The binder, a nanobody, covers a mostly helical surface on a GatB/YqeY domain-containing protein from Eubacteriales. Methionines and leucines give this surface its nonpolar patches, lysines and arginines supply positive charge, and several backbone groups are open to hydrogen bonding.

Target sequence: MKSKDKFRASNINMARAAVLQAEKVDNRTLDDEEVVEILSREVKRRKEAIAEFEKGNRQDLVEQTKSEIEILLEYLPKQLTEEEIADIVQQVVYETGANSIRDMGKVMSAAMSKLKGCADGTLVSLIVKQHLS

Starting nanobody: QWQLVESGGGLVQAGGSLRLSCTASGFTISDSDMGWYRQTAGNEREWVAFIDTDGTTYFADSVKGRFTISRDNAKNTVYLQMNSLKPEDTAVYYCAAFEGSGFASFHWGQGTPVTVSS

A model of the two together, with the target as the first chain:
């Protein structure tokens, strides 16, 4: 029981440390979008580590790392549904004037910028391709 | 620390070729869509080429047939082969990575200048 509270406190401190380290590099206070980017990166690193721990048959570390991800997600925006992502992509397509797959890179950079931290990147890419085909 | 570092830019005569490289560190590109963009002074970045995680390639009309894009996931590197270069291809070329797994995110490289003289 008490070890869960200590584990949770340790993970909150690690999230805070990642933000502070980024602030030191840039010598400034980060805004909310920049904090989201930092914390999203910490989640991604942990998902990558899970794949390596699975290869090494370290299920103990897999479960610990999943728990760390759950805590980090509490500090991130709610993930958008596929329908909500599609609405944003449609808006980006309209705003950029895109009308075909030949505009792929123009739409991708704009869509990824708007959806940072709020959506799975593979799903965003798929939806953009669907709108431009 | 993550970064994208482009290389291979330089001065080349019209009709010539260059091969640009973009190497990622701090993350793996295997599940990222990758792109090349270019920028001239006073203008917005223009998309040039794109390659998805499956290896499907896409090109802007201005470079189609002259440029190719490829990826080597084992070397964590994407390449832009530029053939039949024209003075209008003169720009700073930027690599971009669009992270696929996890949260949507996207990264720019530092840029590598390309000058095509007539």
């Amino acid at each position: 029981m008490k070890s869960k509270d200590k584990f949770r406190a340790s993970n909150i401190n690690m999230a805070r440390a990642a933000v502070l380290q980024a602030e030191k590099v840039d010598n400034r206070t980060l805004d909310d979008e920049e904090v989201v980017e930092i914390l999203s990166r910490e989640v991604k690193r942990r998902k990558e580590a899970i794949a390596e721990f699975e290869k090494g048959n370290r299920q103990d570390l897999v479960e610990q790392t999943k728990s760390e991800i759950e805590i980090l997600l509490e500090y991130l925006p709610k993930q958008l549904t596929e329908e909500e992502i599609a609405d944003i992509v449609q808006q980006v397509v309209y705003e950029t004037g895109a009308n075909s797959i030949r505009d792929m890179g123009k739409v991708m950079s704009a869509a990824m910028s708007k959806l940072k931290g709020c959506a799975d990147g593979t799903l965003v890419s798929l939806i953009v391709k669907q709108h431009l085909s | 620390q993550w970064q994208l570092v482009e290389s291979g830019g330089g001065l080349v005569q019209a009709g010539g070729s260059l091969r640009l490289s973009c190497t990622a560190s701090g993350f793996t590109i295997s599940d990222s869509d990758m792109g090349w963009y270019r920028q001239t002074a006073g203008n917005e970045r223009e998309w040039v080429a794109f390659i998805d995680t499956d290896g499907t390639t896409y090109f802007a009309d201005s470079v189609k047939g002259r440029f190719t894009i490829s990826r080597d996931n084992a070397k964590n590197t994407v390449y832009l082969q530029m053939n039949s270069l024209k003075p209008e291809d003169t720009a700073v070329y930027y690599c971009a990575a669009f992270e696929g797994s996890g949260f949507a995110s996207f990264h720019w490289g530092q840029g590598t200048p390309v000058t095509v003289s007539s």

All structures and binding effects here are predicted by computation rather than measured in a laboratory. Numbering runs sequentially along each chain, without an antibody scheme, and CDR1 to CDR3 are the nanobody's variable loops. Each trial is built on and compared with the reference, the best design so far, initially the starting nanobody.

## Trial 1: positions 58 and 106

If we change tyrosine 58 to isoleucine and phenylalanine 106 to tryptophan, we see much looser predicted binding. In the reference, Tyr58 in CDR2 rests on the target's Ile101, and Phe106 in CDR3 on its Ser109 and Met112. The variant cannot be placed reliably, so its contacts are unknown and neither substitution can be singled out.

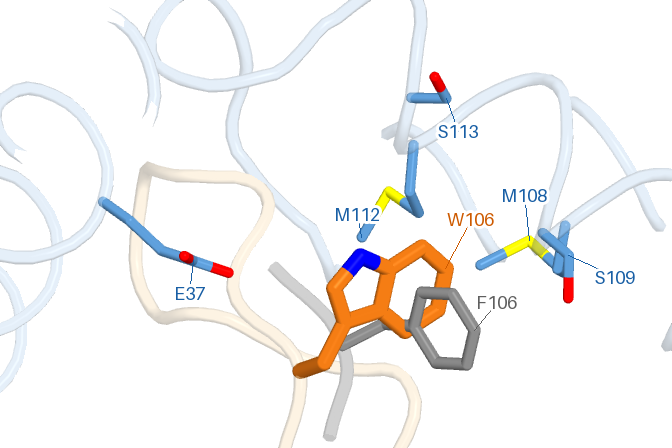
Phenylalanine 106 to tryptophan near target Ser109 and Met112, with the old side chain gray, the new one orange and target residues blue. Dashes in these pictures mark polar contacts in a single prediction; the text goes by what most predictions agree on, which may be fewer bonds.

## Trial 2: positions 52, 101 and 103

Modelled with the target, the variant changing aspartate 52 to lysine, serine 101 to asparagine and phenylalanine 103 to valine seems a weaker binder. The reference's Asp52 forms a salt bridge with target Lys129, Ser101 hydrogen-bonds to target Lys44, and Phe103 fills a site including target Val43, Leu73 and Leu76. No dependable pose emerges, but lysine facing lysine is a plausible cost.

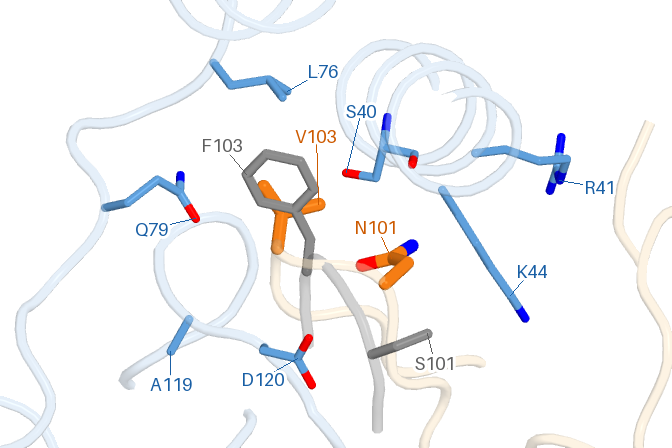
Phenylalanine 103 to valine and serine 101 to asparagine, with target Ser40, Lys44 and Leu76.

## Trial 3: positions 99, 102 and 105

According to the model, changing glutamate 99 to tyrosine, glycine 102 to glutamine and serine 105 to tyrosine greatly decreases binding. These CDR3 residues originally lie against target Lys44, hydrogen-bond to the backbone of target Gly121 and graze target Met112, respectively. Larger side chains may crowd the loop, though the new arrangement is uncertain.

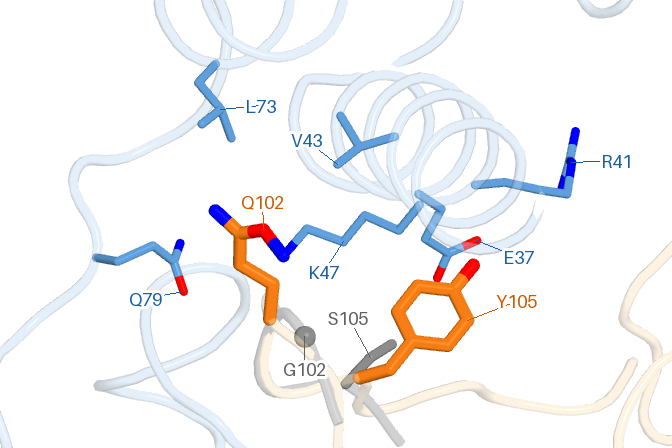
Glycine 102 to glutamine and serine 105 to tyrosine, with target Glu37, Arg41 and Lys47.

## Trial 4: positions 100 and 103

Once glycine 100 to arginine and phenylalanine 103 to tyrosine are in the sequence, predicted affinity is far lower. The backbone of Gly100 hydrogen-bonds to target Gly121 and Thr122 in the reference. Arginine adds positive charge near a lysine-rich surface, and tyrosine brings a hydroxyl to a partly nonpolar site. Either could hurt, but there is no trustworthy pose to check.

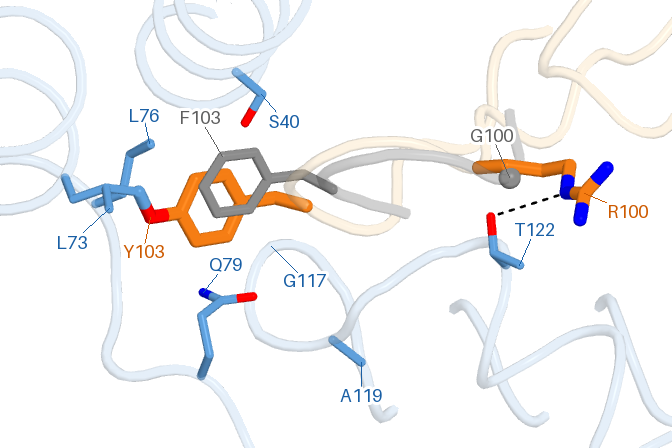
Phenylalanine 103 to tyrosine and glycine 100 to arginine, with target Leu73, Leu76 and Thr122.

## Trial 5: position 102

Against the target, glycine 102 to histidine makes for a worse predicted binder. Gly102 bonds backbone to backbone with target Gly121, whereas the variant has no settled placement. Glycine fits spaces and turns that other residues cannot, which may be what this position needs.

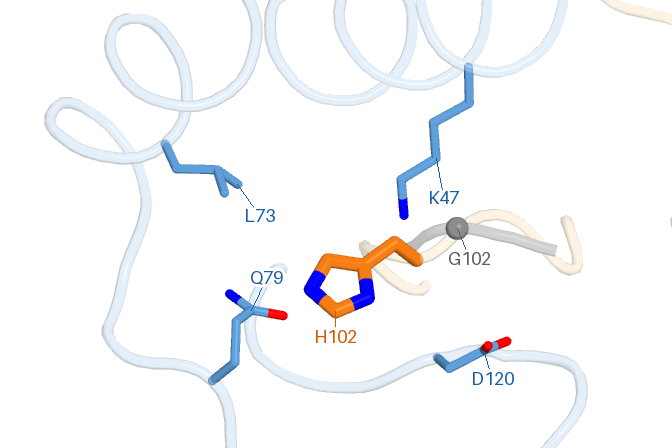
Glycine 102 to histidine, with target Lys47, Leu73, Gln79 and Asp120.

## Trial 6: positions 52, 58 and 98

If we introduce aspartate 52 to tyrosine, tyrosine 58 to valine and phenylalanine 98 to tryptophan, computed binding is much looser. The charge that pairs with target Lys129 disappears, as does the ring on target Ile101. Phe98 sits against target Met108, Ser109 and Met112, where tryptophan may be too large, although the variant's contacts remain unresolved.

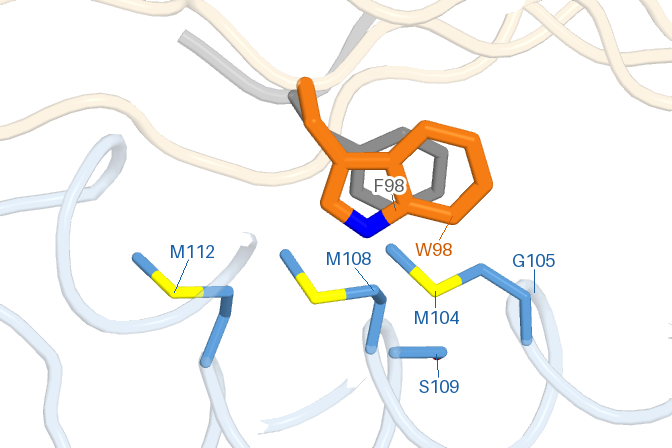
Phenylalanine 98 to tryptophan, with target Met108, Ser109 and Met112.

## Trial 7: positions 100 and 104

The variant with glycine 100 to aspartate and alanine 104 to phenylalanine appears, when modelled, to bind more weakly. Ala104 nestles against target Leu115 while its backbone bonds to target Gly117 and Ala119. A bulky ring might pry those bonds apart, but the pose is uncertain and the aspartate could also contribute.

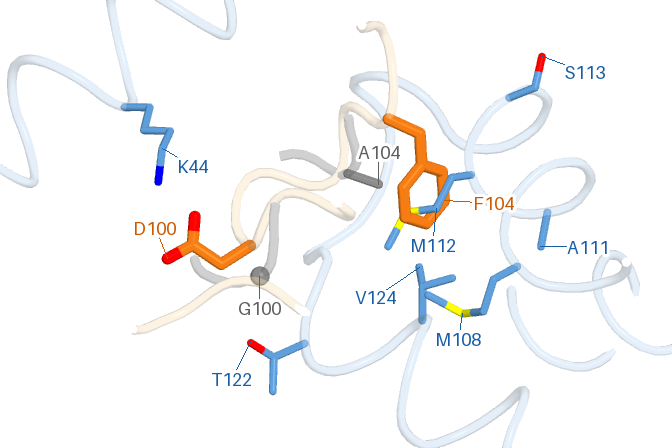
Alanine 104 to phenylalanine and glycine 100 to aspartate, overlaid on the reference pose, with target Met112, Thr122 and Val124.

## Trial 8: positions 31, 50 and 52

In the model, changing aspartate 31 to serine, phenylalanine 50 to arginine and aspartate 52 to serine sharply decreases binding. The serines cannot keep the aspartates' salt bridges to target Lys44 and Lys129, and arginine replaces a ring lying on target Met104 and Met108. The shift toward positive charge probably suits this surface poorly, though no reliable complex shows it.

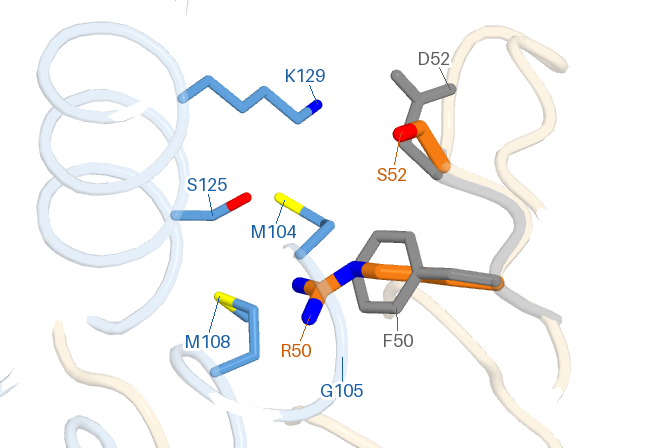
Phenylalanine 50 to arginine and aspartate 52 to serine, overlaid on the reference pose, with target Met104, Met108 and Lys129.

## Trial 9: position 98

With phenylalanine 98 changed to histidine, expected affinity is lower. Histidine's placement is unclear, but its smaller, more polar ring is presumably a poorer partner for target Met108 and Met112. The starting nanobody remains the reference.

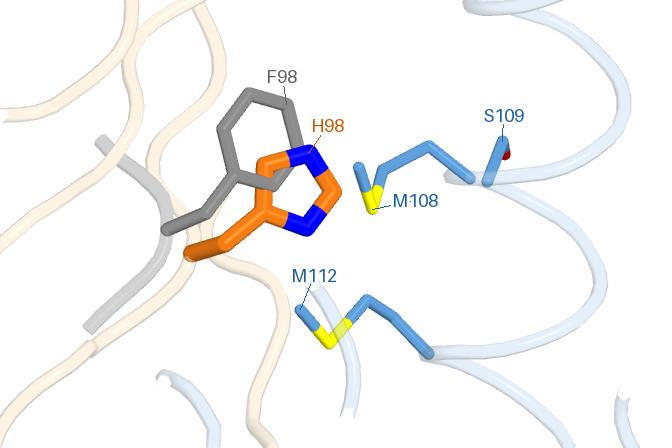
Phenylalanine 98 to histidine, with target Met108, Ser109 and Met112.

## Trial 10: position 103

Phenylalanine 103 to leucine makes for a far better predicted binder, which becomes the reference. Leucine keeps contact with target Ser40, Val43 and Gly117 but gives up Leu73, Leu76 and Gln79, while binder Ser105 now meets target Lys116. Touching less of the target does not itself explain the gain; perhaps leucine lets the loop seat more comfortably.

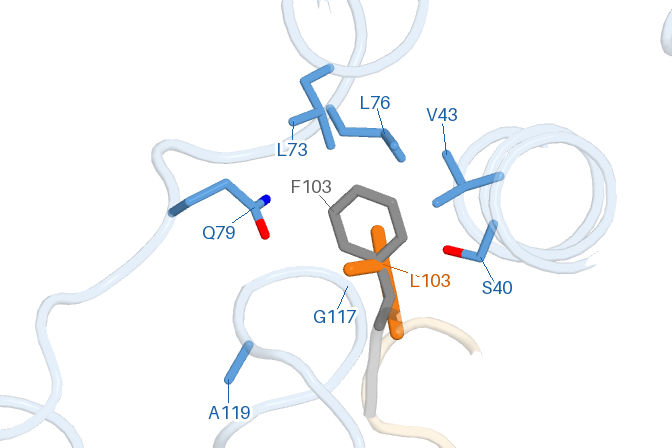
Phenylalanine 103 to leucine, with target Ser40, Val43, Leu73 and Gly117.

## Trial 11: positions 100 and 106

If we change glycine 100 to leucine and phenylalanine 106 to serine, we see tighter predicted binding, and both substitutions carry forward. Leu100 keeps the backbone hydrogen bonds to target Thr122 and adds packing against target Gly121 and Ser125. Ser106 gives up the ring's contacts with target Met112 and Ser113. Elsewhere, binder Trp108 reaches target Ser109, and binder Ser105 leaves target Lys116. The new packing may outweigh the losses, but neither substitution is tested alone.

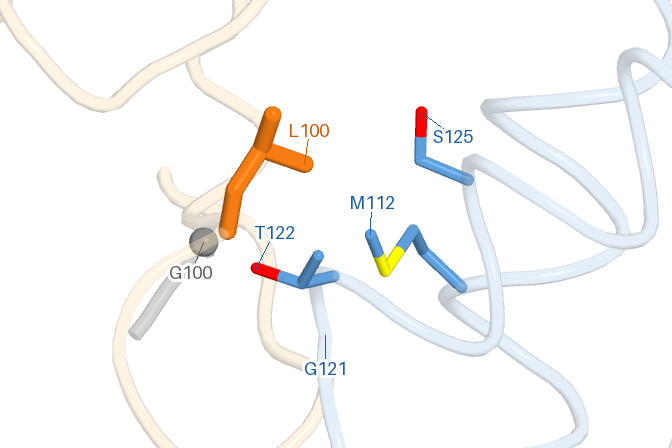
Glycine 100 to leucine, with target Gly121, Thr122 and Ser125.

## Trial 12: position 99

Modelled in the complex, the glutamate 99 to aspartate variant seems about the same as a binder. Both acids lie against target Lys44 and form a salt bridge with it, suggesting that either length serves. Binder His107 gains a hydrogen bond to target Glu37 without evident benefit, and the reference keeps Glu99.

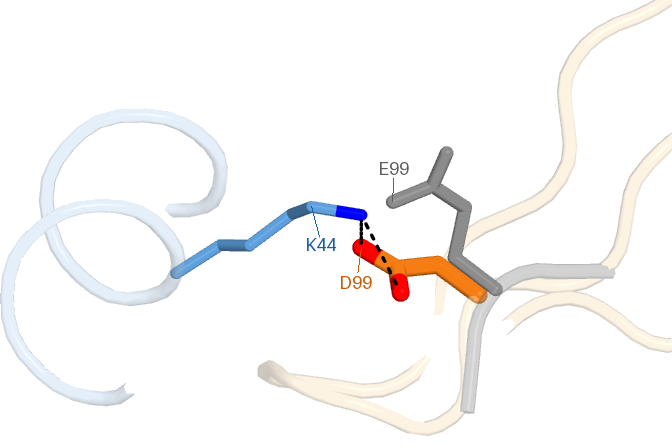
Glutamate 99 to aspartate, with target Lys44.

## Trial 13: position 102

According to the model, glycine 102 to glutamine decreases binding. Glutamine retains the backbone bond to target Gly121 and adds packing and a hydrogen bond with target Lys47, while binder Ala104 gains target Met112. These contacts do not explain the loss. As with histidine, a side chain may strain the loop, and Gly102 stays.

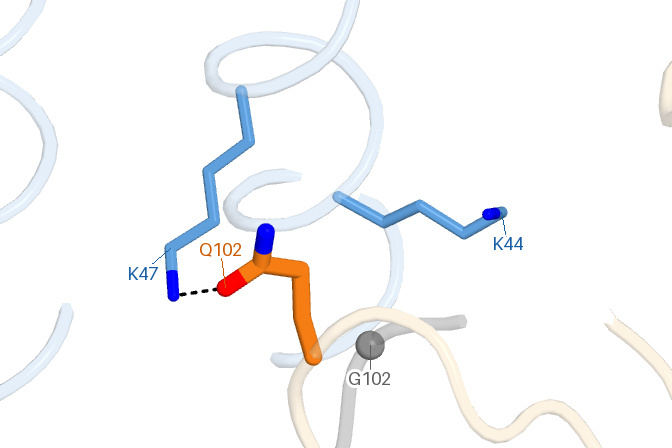
Glycine 102 to glutamine, with target Lys44 and Lys47.

## Trial 14: position 59

Once phenylalanine 59 to tyrosine is in place, predicted affinity is essentially unchanged. Either ring at this CDR2 position only brushes target Arg102, so the hydroxyl probably has little to do. Binder Trp2 loses contact with target Lys44, and the reference stands.

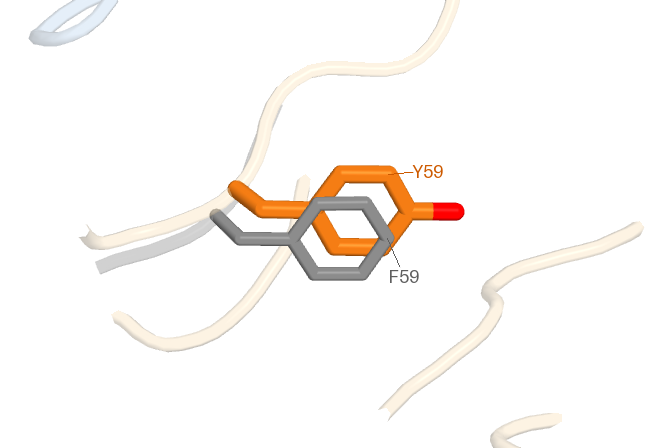
Phenylalanine 59 to tyrosine, with no target residue near enough to draw.

## Trial 15: positions 32, 50 and 101

Together, serine 32 to asparagine, phenylalanine 50 to glutamine and serine 101 to glycine make for a better predicted binder, and all are kept. Asn32 grazes target Lys44 where serine had no steady contact, and position 101 touches the target only lightly before and after. Gln50 merely skims target Met104, Gly105 and Met108, against which phenylalanine packed.

The benefit may be indirect, and no single substitution can claim it. Binder Asp33 gains a salt bridge to target Lys129, and binder Trp47 shifts from target Lys106 to Met104. Target Arg102 gains packing from binder Asp61 and is no longer close to the like charge of binder Lys64.

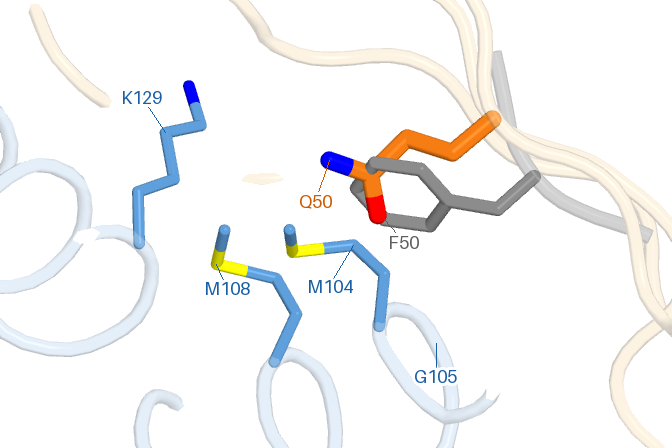
Phenylalanine 50 to glutamine, with target Met104, Gly105, Met108 and Lys129.

## What this target wants

The best design comes from trial 15 and is predicted to bind far better than the start, with a confidently modelled interface. It carries Asn32, Gln50, Leu100, Gly101, Leu103 and Ser106.

Final sequence: QWQLVESGGGLVQAGGSLRLSCTASGFTISDNDMGWYRQTAGNEREWVAQIDTDGTTYFADSVKGRFTISRDNAKNTVYLQMNSLKPEDTAVYYCAAFELGGLASSHWGQGTPVTVSS

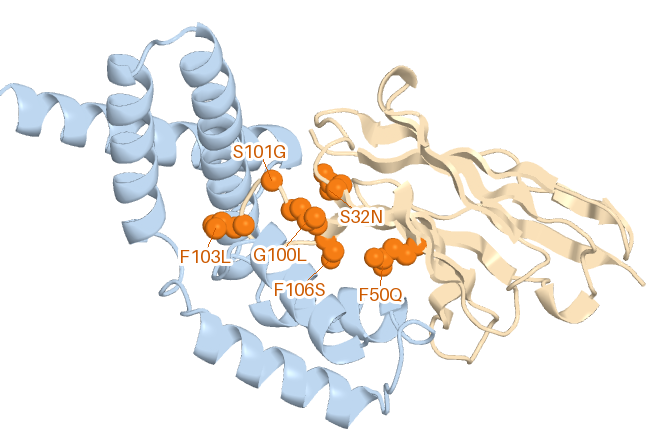
The whole final complex, with the target pale blue, the binder pale orange and side chains that differ from the start as orange spheres.

The predictions favor a CDR3 that combines nonpolar packing with backbone hydrogen bonds. Phe98 covers target Met108 and Met112, Leu100 lies along target Gly121, Thr122 and Ser125, and Leu103 meets target Ser40 and Val43. Small residues appear to suit positions 102 and 104, where the two backbones bond.

Around this loop, the favored design places acids opposite the target's positive residues: Asp33 and Asp52 at Lys129, Asp61 at Arg102, and Glu99 (or equally aspartate) at Lys44. Binder Tyr37, Trp47, Tyr58 and Trp108 provide aromatic cover for the target stretch from Ile101 to Ser109, whereas positions 50 and 106 can do without rings.

The predictions disfavor histidine at 98 and histidine or glutamine at 102. More tentatively, since these changes come only in combinations, they argue against charge at 100, arginine at 50, valine or tyrosine at 103, added bulk at 104 or 106, and giving up Asp52 or Tyr58.